Scientist: The target is thioredoxin from Saganbacteria: MHNYQSTKGISDLSVALKSGRPVVVKLGADWCPPCRQMKPILTELKQELDGKAVILDLDIEKNRDLAKQFKVTLIPTTIFYDKSGKVKSVKVGFLSKQQIKRELGL

The starting nanobody, numbered sequentially like the target, is: QVQLVESGGGLVQAGGSLRLSCAVSGRTFDIYLTGWFRQAPGKEREFVATISRNGRFRLYADSVKGRFTISRDTAKNMVFLQMNSLKIEDTALYYCAVQVAGPYLRFGDESGYQYWGQGTQVTVSS

Structure prediction before any mutation:
Amino acid sequence: MHNYQSTKGISDLSVALKSGRPVVVKLGADWCPPCRQMKPILTELKQELDGKAVILDLDIEKNRDLAKQFKVTLIPTTIFYDKSGKVKSVKVGFLSKQQIKRELGL
Amino acid sequence: QVQLVESGGGLVQAGGSLRLSCAVSGRTFDIYLTGWFRQAPGKEREFVATISRNGRFRLYADSVKGRFTISRDTAKNMVFLQMNSLKIEDTALYYCAVQVAGPYLRFGDESGYQYWGQGTQVTVSS
Repeated sequence: MHNYQSTKGISDLSVALKSGRPVVVKLGADWCPPCRQMKPILTELKQELDGKAVILDLDIEKNRDLAKQFKVTLIPTTIFYDKSGKVKSVKVGFLSKQQIKRELGL
Repeated sequence: QVQLVESGGGLVQAGGSLRLSCAVSGRTFDIYLTGWFRQAPGKEREFVATISRNGRFRLYADSVKGRFTISRDTAKNMVFLQMNSLKIEDTALYYCAVQVAGPYLRFGDESGYQYWGQGTQVTVSS
């Protein structure tokens, strides 16, 4: 059973985790080259996966709590939550569109 | 290649302050993080602080938070560590190190840093 409500406008993690959809959180920074390389990938995925997943591209300086929670020691770091809001996996370093889709089971 | 020269170490009484400097030269356009590490006798080298290329991201080891401040002067290719409220346990050889581009950037792990200075000694006395 699927609820295809729009997800591309969700920008808050607590809202995302209650959406009933998988959530992808990338922690990065604009001064970080591999993080910048992921930006267009995430922008495309937000459109492609609207209603199917929530994609959040978060700045590590503005999200220190989350970085501390996951003991983030490098960027980019990508956290994958399942549709119930539980952590499924954490991937480090640059991820391609296909790697992100594969992790989502797509 | 990148060259790093630390300065500003010395002998200081507990409770005192010192400011360390790291002069960075060579191919500096590929540097994304500049950090300070320290090594006390008989101990492993440990992370102290790091600062991003644009100066906006700063990270500190828990043992120095609130006492040490990392900063940079990009025009002069200098990075500084202001050390206040020094304790005897801060005694160590302090190294400046830089991290160049890669598929990710590591904050507080020395394995992420490719170029190192020779170190400057800080000795804190009672």

Colleague: All structures and effects here are computed, without experimental confirmation.

Scientist: Which way, if any, does the nanobody change p.Phe107Ala move binding?

Colleague: Sharply downward, in the prediction. Phe107, in CDR3, lies against the target's Ile60, Thr73, Leu74 and Ile75, with a backbone hydrogen bond to Thr73. Alanine yields no reliable complex, suggesting that this greasy patch needs the ring.

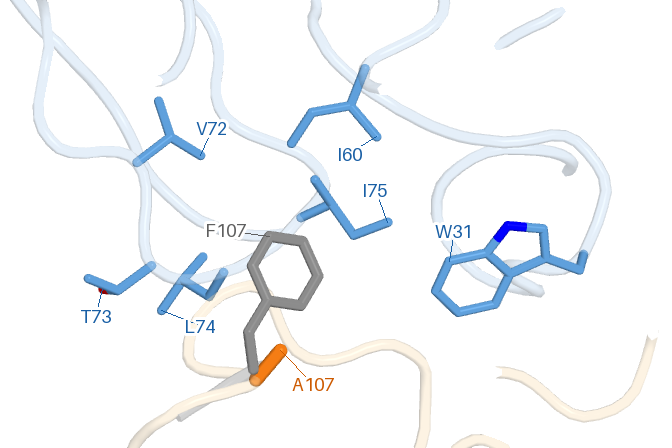
p.Phe107Ala overlaid on the earlier pose near target Ile60, Thr73, Leu74 and Ile75, with the old side chain gray, the new orange and target residues blue. In every panel, a dashed line is a polar contact in that particular model; some don't hold up in repeat predictions, and the text doesn't count them.

Scientist: Would p.Arg58Leu, in CDR2, mature affinity?

Colleague: No, predicted affinity stays about flat, so Arg58 remains. Both residues hydrogen-bond to the target's Arg64 through their backbone, which probably makes the side chain unimportant.

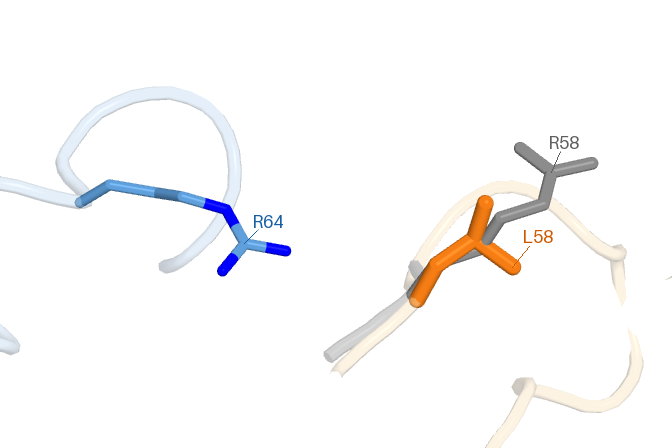
p.Arg58Leu beside target Arg64.

Scientist: Explain what p.Asn54Trp does.

Colleague: It leaves modelled binding essentially unchanged. Either CDR2 residue touches the target's Trp31, and the mutant loses the bond from nanobody Arg58 to target Arg64. The larger ring brings no net benefit, so Asn54 stays.

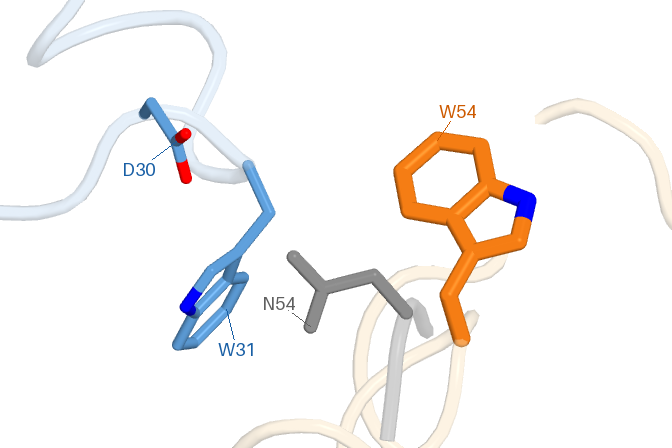
p.Asn54Trp near target Asp30 and Trp31.

Scientist: Is the p.Arg106Val mutant going to bind worse?

Colleague: No, it is predicted to bind better, and becomes the working design. Both CDR3 residues meet the target's Leu74, and the gain comes despite losing the nanobody's Arg58 bond. A compact hydrocarbon may suit leucine better in this setting than a long, charged chain.

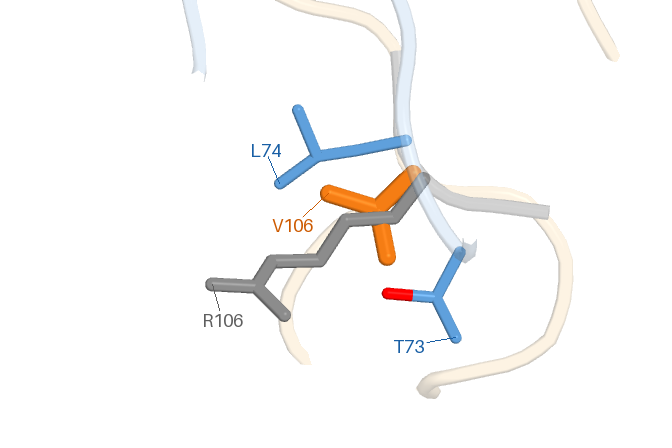
p.Arg106Val near target Thr73 and Leu74.

Scientist: Where does p.Phe107Tyr take binding?

Colleague: Far downward, the prediction says, with no trustworthy placement of the nanobody. Tyrosine adds only a hydroxyl, but that may be hard to bury where phenylalanine meets the target's Ile60 and Ile75. We keep Phe107.

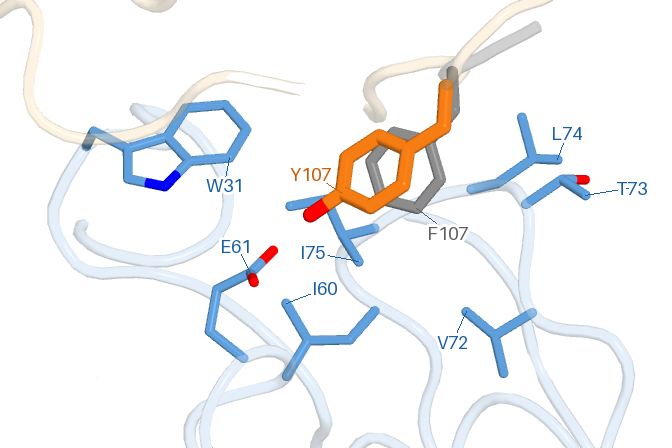
p.Phe107Tyr among target Ile60, Thr73, Leu74 and Ile75.

Scientist: Does p.Gly102Asp count as affinity maturation?

Colleague: No, it severely erodes predicted affinity and is dropped. Both residues only graze the target's Pro34, and the nanobody's Arg58 bond even returns, so contacts don't explain it. CDR3 may need a backbone shape that glycine adopts easily.

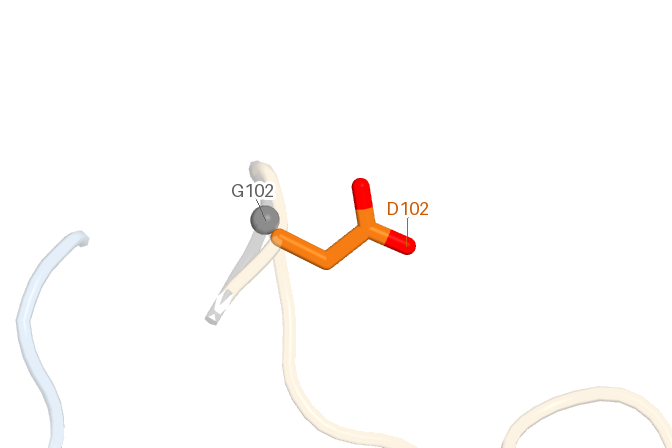
p.Gly102Asp, with no target residue close enough to draw.

Scientist: What does p.Ser52Tyr do to binding?

Colleague: It greatly impairs modelled binding, so serine stays. This small CDR2 residue sits against the target's Trp31, whereas tyrosine gives no dependable complex. There is probably too little room for another ring.

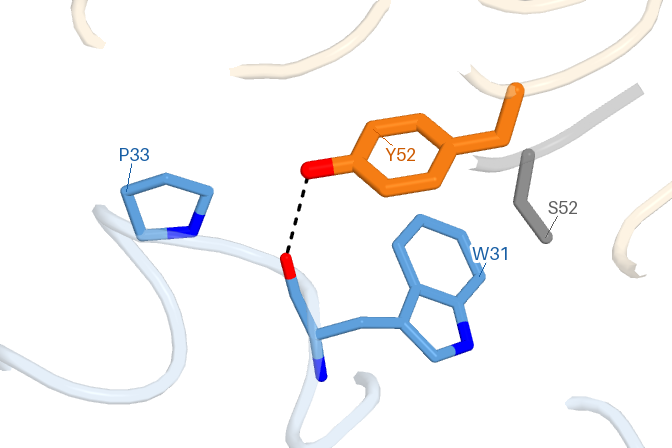
p.Ser52Tyr near target Trp31 and Pro33.

Scientist: Will the p.Tyr104Gln mutant bind worse?

Colleague: No, better by prediction, and it is now the working design. Glutamine keeps tyrosine's contacts from CDR3 to the target's Leu74 and Gly93. No new contact explains the gain, though a slimmer, flexible polar chain may fit more comfortably.

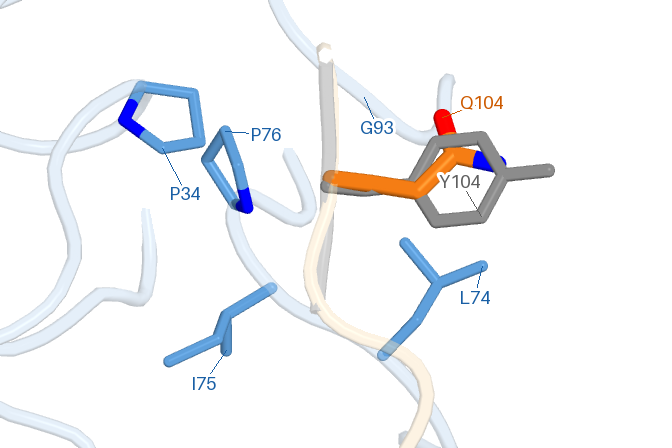
p.Tyr104Gln near target Leu74, Pro76 and Gly93.

Scientist: In what direction does p.Asn54Thr shift binding?

Colleague: Downward in the model, so we keep asparagine. Contact with the target's Trp31 persists. Since tryptophan is tolerated here, size is an unlikely cause; threonine's branching next to the backbone may disturb the loop.

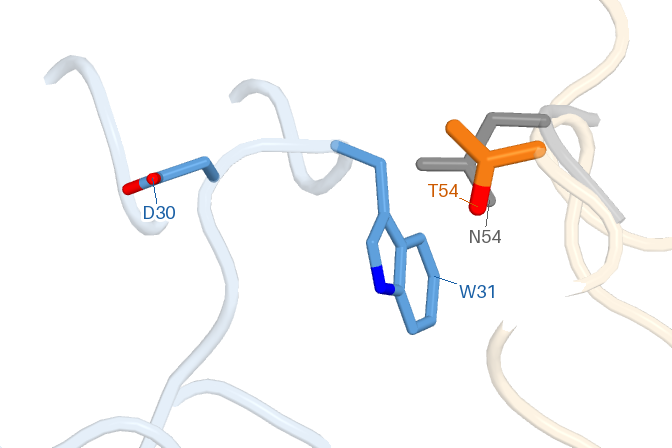
p.Asn54Thr near target Asp30 and Trp31.

Scientist: Is p.Tyr32Val an affinity-maturing change?

Colleague: No, computed affinity erodes, and Tyr32 stays in CDR1. Valine still reaches the target's Pro33, and nanobody Leu105 gains contact with target Pro34. Aromatic rings stack well against proline, however, and valine probably cannot replace that flat face.

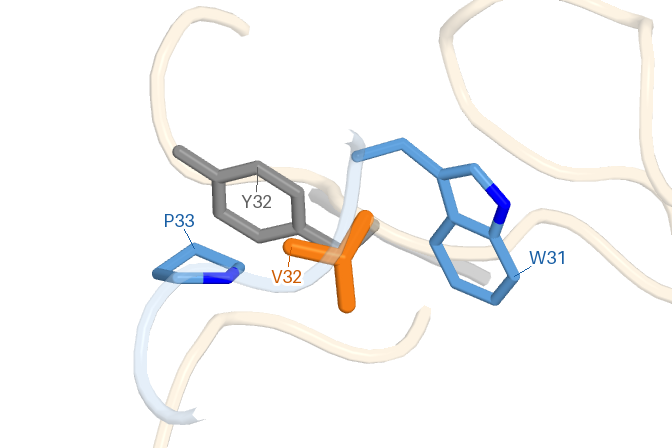
p.Tyr32Val near target Trp31 and Pro33.

Scientist: Take me through p.Leu105Ile.

Colleague: It impairs predicted binding, so leucine remains. Both CDR3 residues touch the target's Trp31 and Cys32 and bond backbone to backbone with its Ile75; isoleucine also reaches its Pro34. The nanobody's Tyr32 and Phe107 pick up target Trp31 and Val72 respectively, while its Asn54 loses Trp31. The altered branching seems to rearrange a snug fit, so extra contacts need not help.

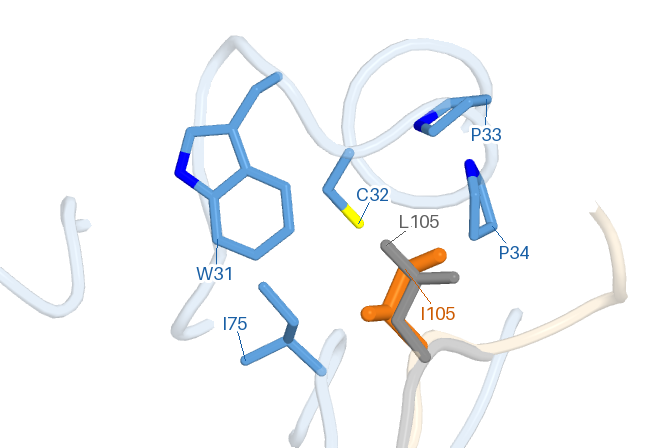
p.Leu105Ile among target Trp31, Cys32, Pro34 and Ile75.

Scientist: Does the p.Ser52Ile mutant bind worse?

Colleague: Yes, far worse in the prediction, and it is set aside. Isoleucine keeps serine's contact with the target's Trp31, but nanobody Leu33 loses that ring while Phe107 gains it. As with tyrosine, added bulk seems to crowd the site.

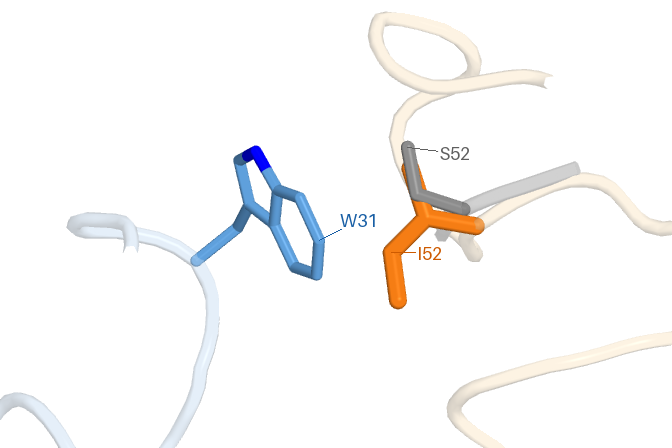
p.Ser52Ile beside target Trp31.

Scientist: Which way does p.Leu33Arg push binding?

Colleague: Steeply downward, as modelled, so Leu33 stays. This CDR1 leucine rests against the target's Trp31, and arginine leaves no credible docked arrangement. Burying a long, charged chain there is probably costly.

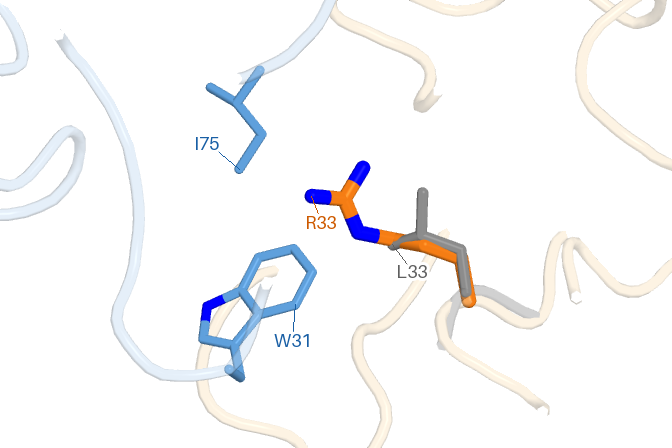
p.Leu33Arg overlaid on the earlier pose near target Trp31 and Ile75.

Scientist: Would p.Gln104Leu mature affinity?

Colleague: No, predicted affinity erodes badly, and glutamine stays. Leucine retains the target's Gly93 but loses its Leu74. Tyrosine and glutamine both touch the pair, so reach and a polar tip may matter more than greasiness.

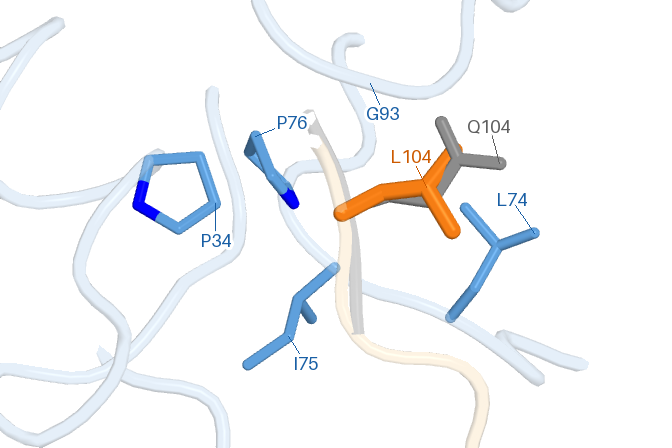
p.Gln104Leu near target Leu74, Pro76 and Gly93.

Scientist: Explain the effect of p.Pro103Asp.

Colleague: It enhances predicted binding and joins the working design. Proline bonds backbone to backbone with the target's Phe94; aspartate preserves that bond and also nestles against the residue. Removing proline's constraint may let CDR3 settle closer. No salt bridge appears, so the charge's role is uncertain.

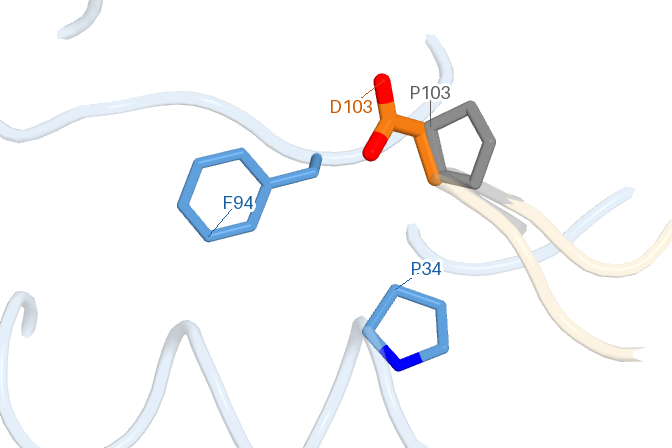
p.Pro103Asp near target Pro34 and Phe94.

Scientist: Is the p.Ala101Ile mutant a worse binder?

Colleague: Yes, it is expected to be much worse, so alanine remains. Both CDR3 residues touch the target's Pro33, leaving no obvious explanation in the contacts. The gap may accommodate little more than a methyl group.

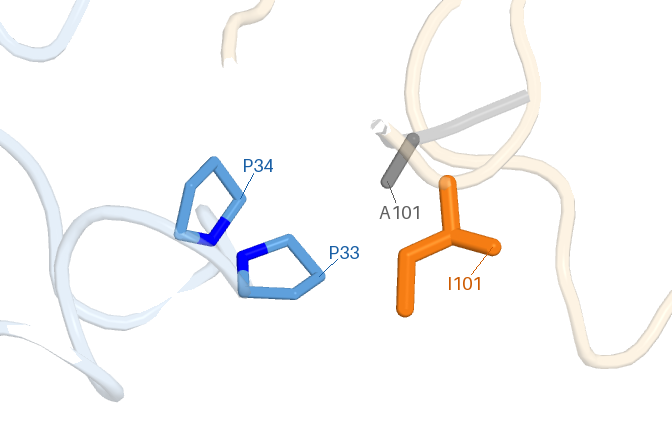
p.Ala101Ile near target Pro33 and Pro34.

Scientist: Where does the reversion p.Val106Arg move binding?

Colleague: Predicted binding more or less stays put, and we keep valine. Arginine still meets the target's Leu74, while nanobody Phe107 adds contact with target Val72. Valine's earlier advantage may therefore depend on its neighbours, since positions 103 and 104 now differ.

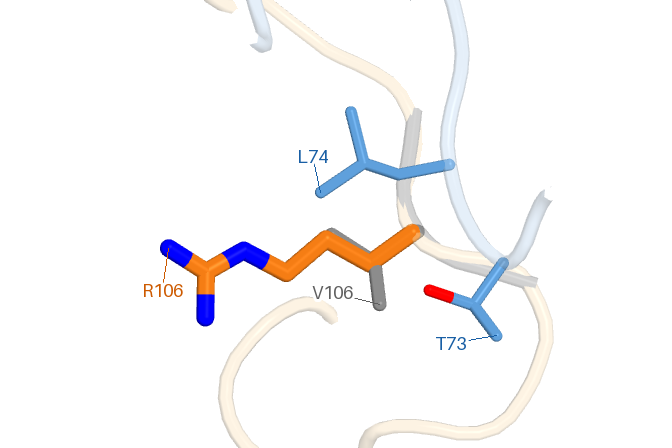
p.Val106Arg near target Thr73 and Leu74.

Scientist: Which design is best overall?

Colleague: The one carrying p.Arg106Val, p.Tyr104Gln and p.Pro103Asp, predicted to bind far better than the start, with a confidently modelled interface: QVQLVESGGGLVQAGGSLRLSCAVSGRTFDIYLTGWFRQAPGKEREFVATISRNGRFRLYADSVKGRFTISRDTAKNMVFLQMNSLKIEDTALYYCAVQVAGDQLVFGDESGYQYWGQGTQVTVSS

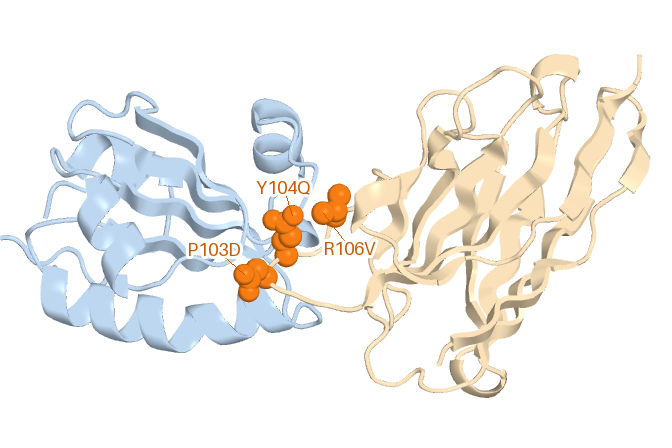
The final complex, with the target pale blue, the nanobody pale orange and side chains differing from the start as orange spheres.

Scientist: What does this target want from a binder?

Colleague: The predictions favor a close fit around the target's Trp31, supplied by the nanobody's hydrophobic Leu33 and Leu105 and small Ser52, with asparagine or tryptophan at 54. Target Pro33 suits an aromatic Tyr32 and a small Ala101, with glycine following at 102. The target patch of Ile60, Leu74 and Ile75 suits phenylalanine at 107.

They also favor keeping CDR3's backbone bonds, from Asp103, Leu105 and Phe107 to target Phe94, Ile75 and Thr73 respectively. Beside target Leu74, polar glutamine does best at 104, while 106 accepts valine or arginine. In the final model, nanobody Arg56 forms a salt bridge with target Asp30 and nanobody Phe57 touches target Trp31 and Glu61, though no mutant tests either.

On the nanobody, the predictions argue against bulk at 52 or 101, arginine at 33, aspartate at 102, leucine at 104, branching next to the backbone at 32, 54 or 105, and either removing the ring at 107 or giving it a hydroxyl.